# Nanobody substitutions against an XRE-family transcriptional regulator

This site posed a mixed chemical problem: a helical face on which valine, alanine and threonine lay beside glutamine, histidine and acidic residues. A binder had to cover the nonpolar surface while satisfying the polar groups around it. The target was a Catenuloplanes transcriptional regulator with an XRE-family helix-turn-helix domain. Every structure and binding verdict here came from calculation, not experiment.

Target sequence: MEPIVGGSKEAVQVGHVIRTARRARGWSQSRLIDRLRRQAAEEEYRHVLPSDESFKAMVSRWENGHKVPDINYRGLLCRVLAVEPSDLGLGGS

Starting nanobody: EVQLVESGGGLVQAGGSLRLSCVASGIEVEYSSLAWYRQPPGNERDWVATIVRSLKTYADSVKGRFTVSRDNAKNTLYLQMNSLEPEDTATYYCWDDIREIWGQGTLVTVSS

Co-folded model of the target and the binder:
Amino acid sequence: MEPIVGGSKEAVQVGHVIRTARRARGWSQSRLIDRLRRQAAEEEYRHVLPSDESFKAMVSRWENGHKVPDINYRGLLCRVLAVEPSDLGLGGS
Amino acid sequence: EVQLVESGGGLVQAGGSLRLSCVASGIEVEYSSLAWYRQPPGNERDWVATIVRSLKTYADSVKGRFTVSRDNAKNTLYLQMNSLEPEDTATYYCWDDIREIWGQGTLVTVSS
Repeated sequence: MEPIVGGSKEAVQVGHVIRTARRARGWSQSRLIDRLRRQAAEEEYRHVLPSDESFKAMVSRWENGHKVPDINYRGLLCRVLAVEPSDLGLGGS
Repeated sequence: EVQLVESGGGLVQAGGSLRLSCVASGIEVEYSSLAWYRQPPGNERDWVATIVRSLKTYADSVKGRFTVSRDNAKNTLYLQMNSLEPEDTATYYCWDDIREIWGQGTLVTVSS
């Protein structure tokens, strides 16, 4: 019920899932971005992906719990990091 | 106040098993990002395993031998340690990665 404030409890937990899964693969944030771009190309993803500078800022904000990825990015993240959709807040709603 | 209290450490022979527990209060383990670290005598704390939602990850040195899990009803994090080796001797600490809080530690000694 808490309205808003800095990051939400969900945003922090989802951010820890992303960072933990990325680090378990030994990847830098840049490498995660490269793999997200590759996955998007394989899926014929229809949304425009951000520039490298913007994408790095977005990944950093996700991992630190400042913003939750939108549902399209959560889908790509699940496929690239091989995590369960419910770990990123999908599927259980 | 948030507290993490580890237990289950002790002396065990090489090849043996132990299960460590970390009972939490003031947080819900289900919604936290929790980890085990260990500090061998005279060394720094080394990461061992993390559990966040259903994701479980492990340091290479313990993969296949250690399993992290939790029991949400008991608000407890576990570390099952099998095939213990003398280099697993350390004080084991529970860590809440979201709130950055350590438990007090429980000593595991593995004799050869």

Numbering runs sequentially along each chain, not by an antibody scheme. All substitutions were in the nanobody, and each mutant was compared with the parent sequence, meaning the best design so far.

## Glutamate in place of Arg99

The first mutant reversed the charge at Arg99, a CDR3 residue with no steady target contact. Predicted binding was stronger, and Glu99 entered the parent sequence. It made no steady contact either, so the contacts did not explain the gain.

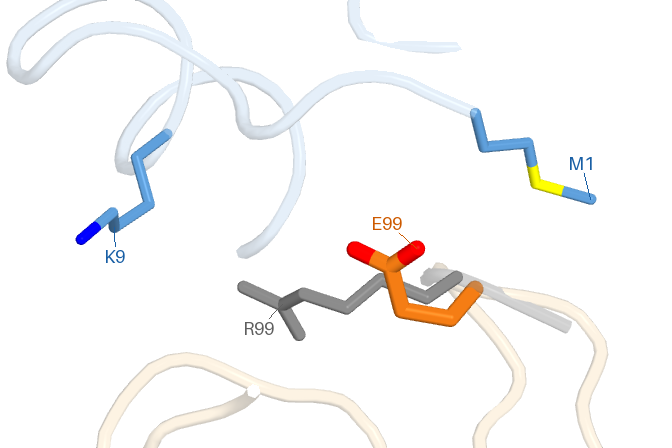
Glutamate (orange) in place of Arg99 (gray), with target Met1 and Lys9 (blue). Here and below, any dashes link polar atoms that lie close in one sampled model; the text goes by what most predictions agree on, which may be fewer bonds.

## Phenylalanine in place of Arg53

Arg53 in CDR2 lay against target Gln13, Val17 and Asp87, hydrogen bonding to Gln13 and the backbone of Ser86 and Asp87. With phenylalanine there, computed binding went down sharply. No reliable pose emerged, probably because the ring could supply none of those hydrogen bonds.

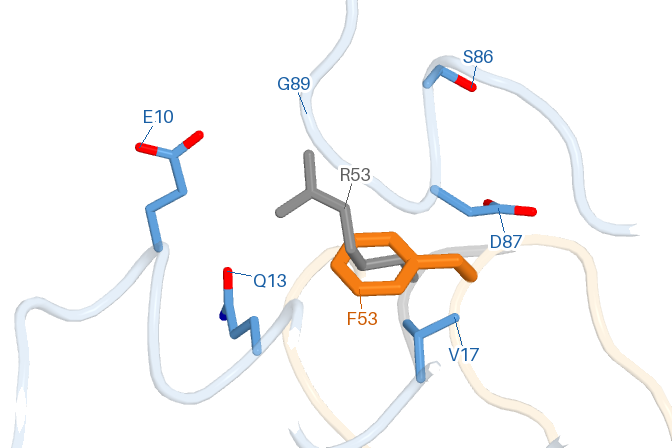
Phenylalanine in place of Arg53, with target Gln13, Val17, Ser86 and Asp87.

## Serine in place of Tyr31, methionine in place of Val52

Tyr31 in CDR1 only grazed target Gln13, while Val52 in CDR2 rested on target His16, Val17 and Thr20. The double mutant was predicted to bind far worse and could not be placed with confidence. Methionine may have crowded the helix, but neither substitution was tested alone.

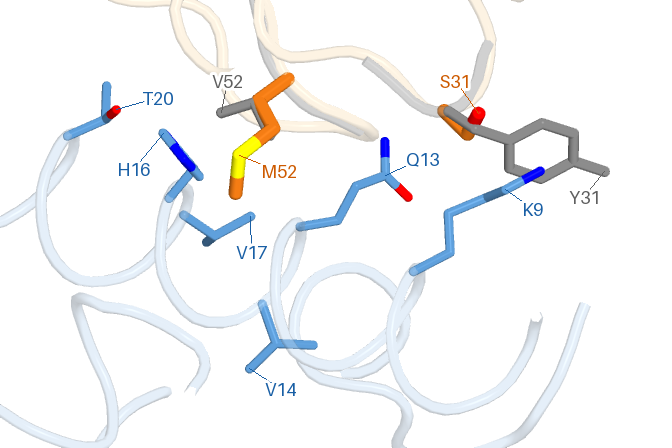
Methionine in place of Val52 and serine in place of Tyr31, overlaid on the parent's pose, with target Gln13, His16, Val17 and Thr20.

## Asparagine in place of Leu55

Leu55 in CDR2 covered target Val17, Thr20 and Ala21. The calculation strongly disfavored asparagine here and found no dependable binding mode. A polar amide was probably a poor cover for this largely nonpolar patch.

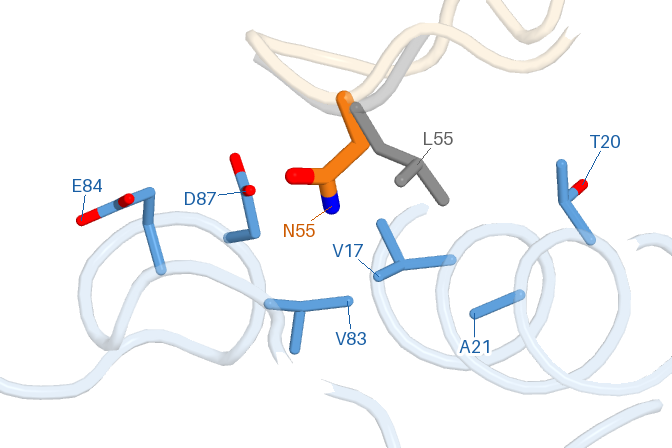
Asparagine in place of Leu55, overlaid on the parent's pose, with target Val17, Thr20 and Ala21.

## Histidine in place of Thr57

Thr57 in CDR2 touched target Thr20 and Ala24. Histidine was predicted to be harmful. It kept only the Ala24 contact, and the nanobody's Arg53 lost its hydrogen bond to the target's Asp87 backbone, suggesting that the bulkier ring unsettled the loop.

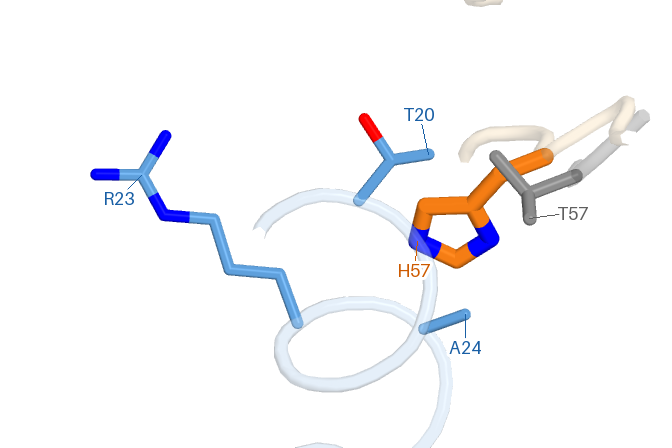
Histidine in place of Thr57, with target Thr20, Arg23 and Ala24.

## Tyrosine in place of Arg53, isoleucine in place of Thr57

This mutant altered both Arg53, which linked target Gln13 to Ser86 and Asp87, and Thr57, which met target Thr20 and Ala24. Predicted binding was much weaker, with no trustworthy pose. The phenylalanine result suggested that losing arginine could suffice, leaving isoleucine's effect unknown.

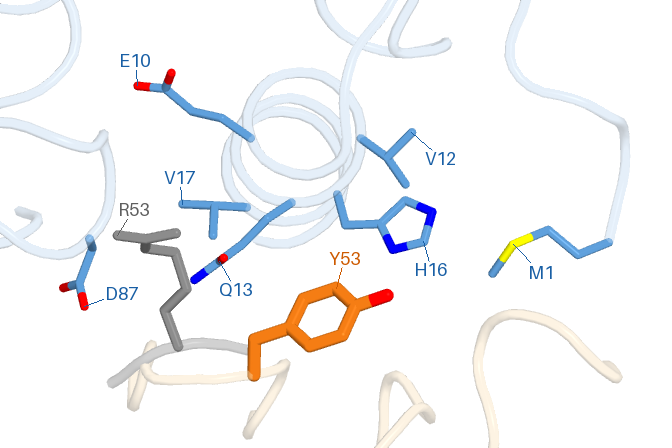
Tyrosine in place of Arg53, with target Gln13, Val17 and Asp87.

## Aspartate in place of Ser32, isoleucine in place of Leu55

Ser32 in CDR1 hydrogen bonded through its backbone to target Gln13, and Leu55 sat on target Val17, Thr20 and Ala21. Computed binding fell steeply when both changed, and the pose became uncertain. The added charge, isoleucine's branching near the backbone, or both could have been responsible.

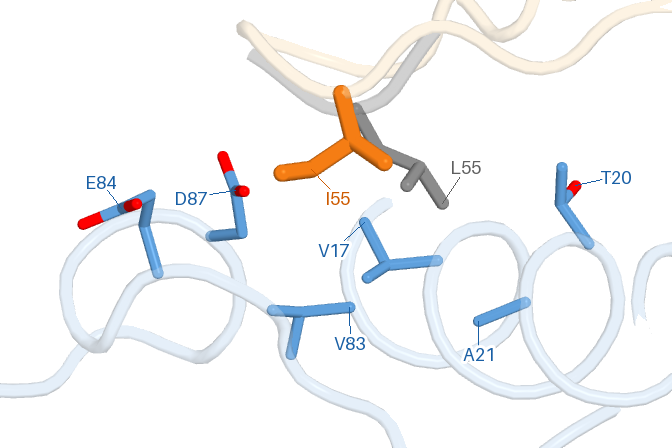
Isoleucine in place of Leu55, overlaid on the parent's pose, with target Val17, Thr20 and Ala21.

## Histidine in place of Arg53, tyrosine in place of Glu100

Arg53, with its hydrogen bonds to target Gln13, Ser86 and Asp87, changed alongside Glu100, a CDR3 residue that just brushed target Met1. The mutant was predicted to bind worse. His53 touched target Ser86 and hydrogen bonded to Asp87 but lost Gln13 and Val17. The nanobody's Val52 picked up target Gln13, and Tyr100 made no steady contact. Histidine seemed a partial stand-in for arginine, though its effect was not isolated.

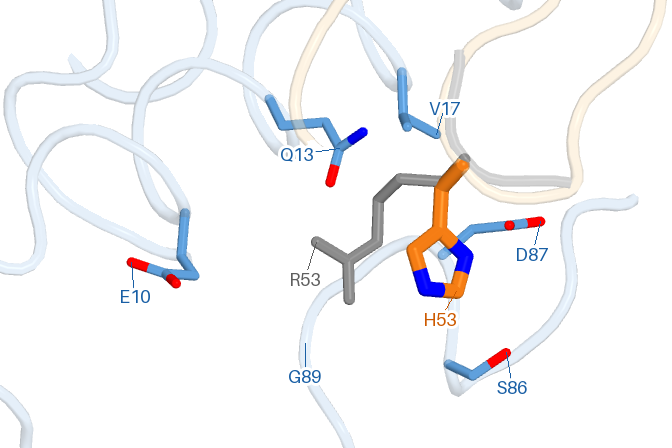
Histidine in place of Arg53, with target Gln13, Ser86 and Asp87.

## Threonine in place of Ser32, lysine in place of Glu100

Ser32 held target Gln13 through its backbone, whereas Glu100 scarcely reached target Met1. The calculation favored this pair of substitutions, and both joined the parent sequence. Thr32 kept the backbone hydrogen bond and Lys100 had no steady partner, so the contacts neither explained the gain nor showed which change caused it.

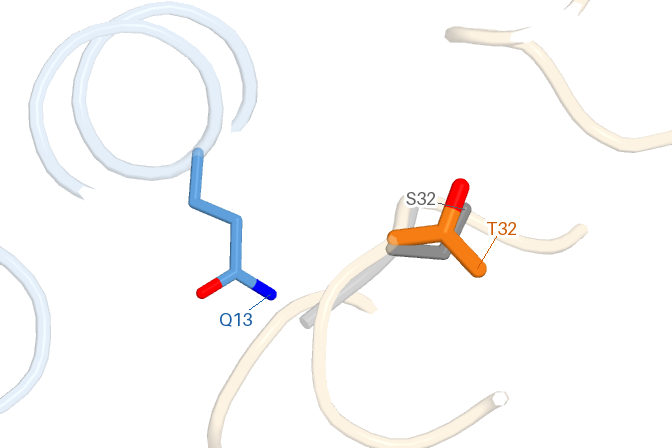
Threonine in place of Ser32, with target Gln13.

## Glutamine in place of Thr32

The newly installed Thr32, bonded through its backbone to target Gln13, became glutamine. Predicted binding was essentially unchanged, and threonine stayed. Gln32 made the same bond, consistent with a contact that depended little on the side chain.

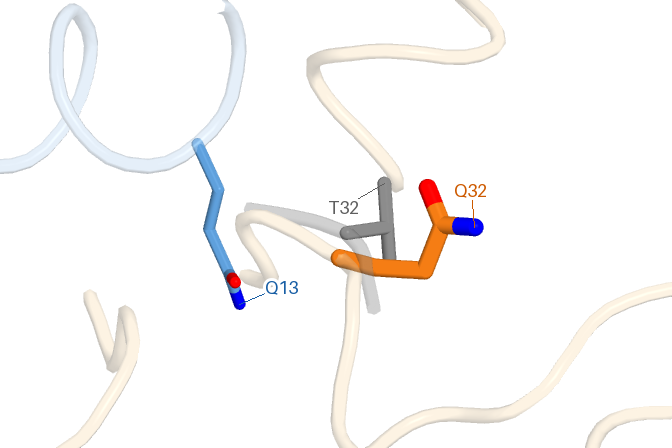
Glutamine in place of Thr32, with target Gln13.

## Methionine in place of Leu55

Methionine offered a longer nonpolar side chain where Leu55 met target Val17, Thr20 and Ala21. It was predicted to be very harmful. Met55 retained those contacts and added target Val83, while the nanobody's Val52 traded target Thr20 for Gln13. Greater length and flexibility may have spoiled the neighboring fit.

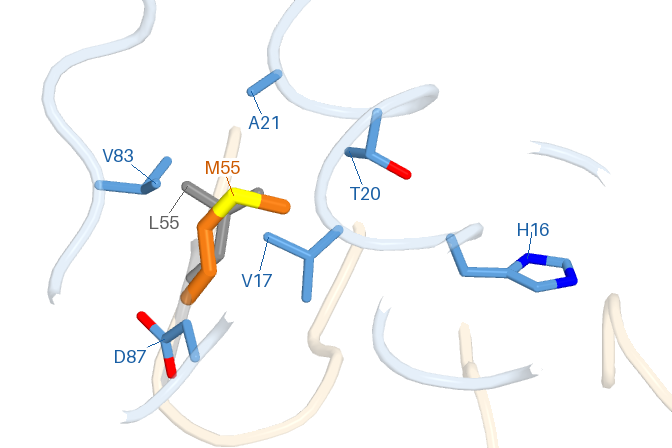
Methionine in place of Leu55, with target Val17, Thr20, Ala21 and Val83.

## Glycine in place of Arg53

Glycine removed the side chain with which Arg53 spanned target Gln13, Val17, Ser86 and Asp87. Predicted binding was far weaker. Gly53 made only glancing contact with target Gln13 and Asp87, suggesting that the earlier aromatic mutants had suffered from arginine's absence and not merely from bulk.

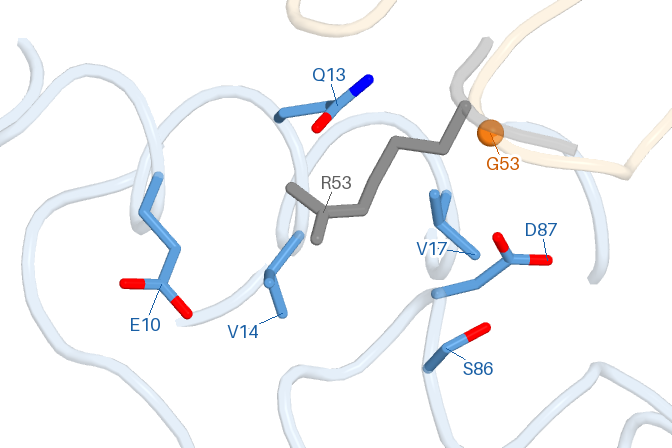
Glycine in place of Arg53, with target Gln13, Val17, Ser86 and Asp87.

## Lysine in place of Asp97

Asp97 in CDR3 lay against target His16 and hydrogen bonded to it. With lysine, computed binding dropped a long way. Lys97 only skimmed target His16 and Thr20, and the nanobody's Val52 lost target Thr20. The histidine probably suited a short hydrogen bond acceptor better than a long cation.

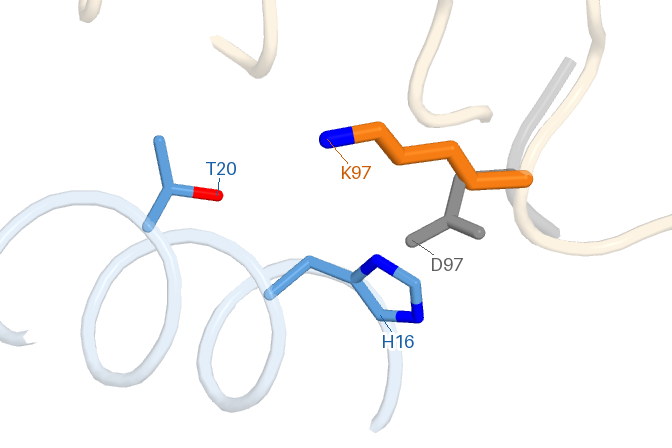
Lysine in place of Asp97, with target His16 and Thr20.

## Asparagine in place of Ser54, tyrosine in place of Asp97

Ser54 in CDR2 hydrogen bonded to target Asp87 through both backbone and side chain, while Asp97 engaged target His16. The mutant was predicted to bind much worse and had no convincing pose. Either larger side chain could have disrupted a close polar contact.

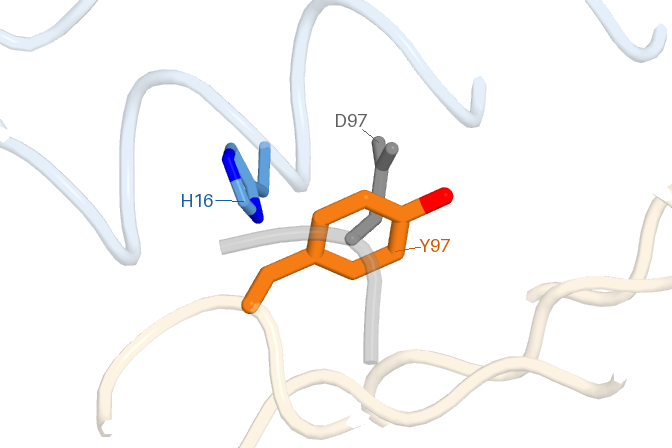
Tyrosine in place of Asp97, with target His16.

## Methionine in place of Leu55, threonine in place of Ile98

Leu55 covered target Val17, Thr20 and Ala21, and Ile98 in CDR3 leaned on target Val12 and His16. The calculation heavily disfavored the combination, leaving its placement unresolved. Methionine alone had already been costly, so any penalty from the smaller, more polar threonine could not be separated out.

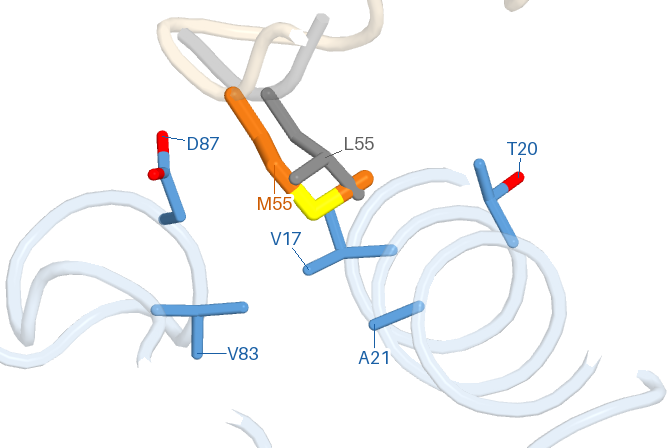
Methionine in place of Leu55, with target Val17, Thr20, Ala21 and Val83.

## Aspartate in place of Thr32, phenylalanine in place of Asp97

Thr32 bonded to target Gln13 through its backbone, and Asp97 bonded to target His16. Predicted binding was much weaker after both substitutions, and no pose was credible. Losing the carboxylate beside the histidine was a plausible cause, although Asp32 had now appeared in two poorly performing double mutants.

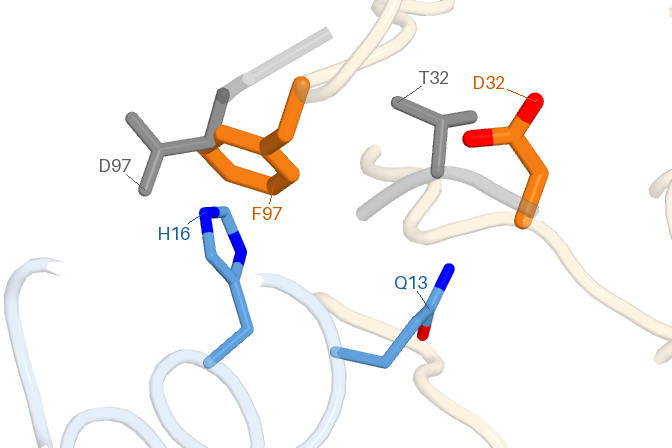
Phenylalanine in place of Asp97 and aspartate in place of Thr32, with target His16 and Gln13.

## Arginine in place of Ser54

Arginine put a positive charge where Ser54 hydrogen bonded to target Asp87. Computed binding went down greatly. Yet Arg54 kept the backbone bond and formed a salt bridge with target Asp87, hydrogen bonded to Ser86 and touched Glu84. These contacts did not explain the loss; immobilizing a long, solvated side chain may have cost more than it returned.

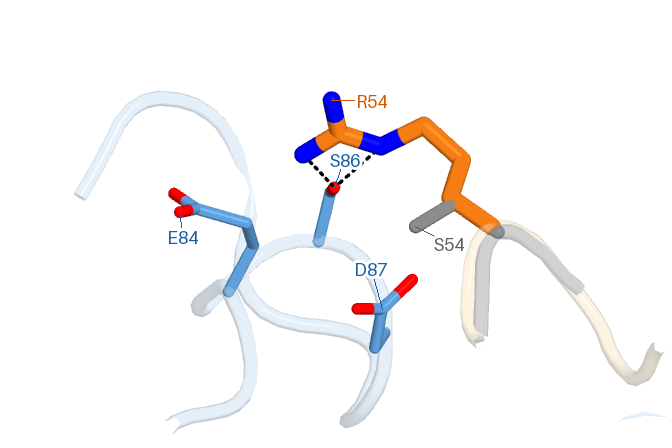
Arginine in place of Ser54, with target Glu84, Ser86 and Asp87.

## Methionine in place of Gly26, valine in place of Thr57

Gly26 in CDR1 had no steady target contact, while Thr57 rested on target Thr20 and Ala24. The mutant was predicted to bind better and became the parent sequence. Met26 made no steady contact, and Val57 kept both of threonine's. Exchanging a hydroxyl for a methyl may have suited this nonpolar spot, but neither substitution was isolated.

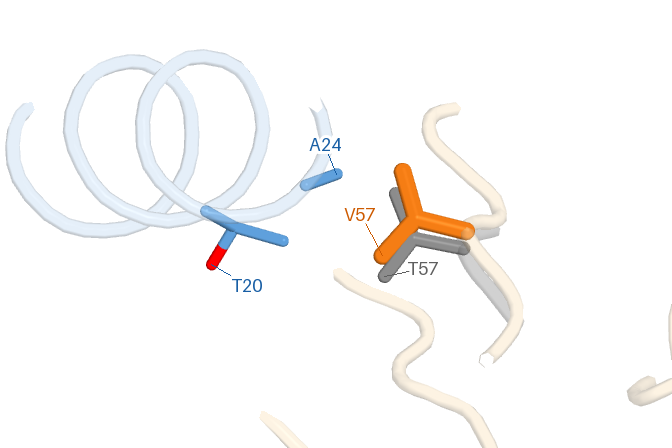
Valine in place of Thr57, with target Thr20 and Ala24.

## What the predictions favored at this site

The best design carried Met26, Thr32, Val57, Glu99 and Lys100. It was predicted to bind far better than the starting nanobody, with moderate confidence in the modelled interface.

Final nanobody: EVQLVESGGGLVQAGGSLRLSCVASMIEVEYTSLAWYRQPPGNERDWVATIVRSLKVYADSVKGRFTVSRDNAKNTLYLQMNSLEPEDTATYYCWDDIEKIWGQGTLVTVSS

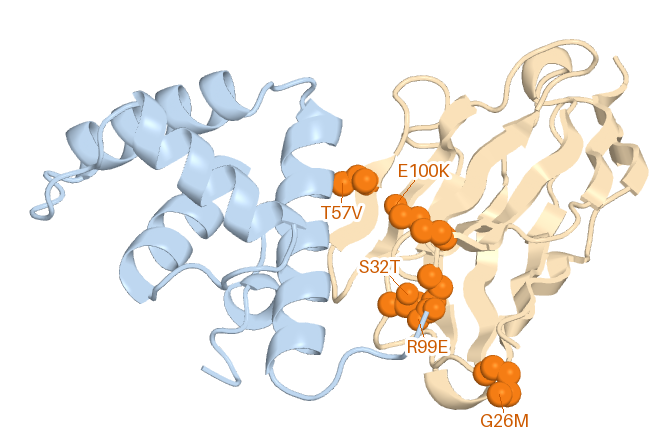
The final complex, with the target pale blue, the nanobody pale orange and the substituted side chains as orange spheres.

The predictions favored retaining the polar core: Arg53 spanning target Gln13 and the Ser86–Asp87 backbone, a small Ser54 beside target Asp87, and an acidic Asp97 at target His16. Position 32 bonded to target Gln13 through its backbone and accepted serine, threonine or glutamine.

On the nonpolar face, they favored Leu55 over target Val17, Thr20, Ala21 and Val83, and a compact residue such as Val57 over Thr20 and Ala24. Val52 and Ile98 also lined the helix, though neither was varied alone.

The calculation disfavored phenylalanine or glycine at 53, arginine at 54, asparagine or methionine at 55, histidine at 57 and lysine at 97, even where they added contacts. Its gains came with conservative substitutions at the interface and changes outside it, so this target appeared to want a close fit of side-chain size and polarity more than extra reach.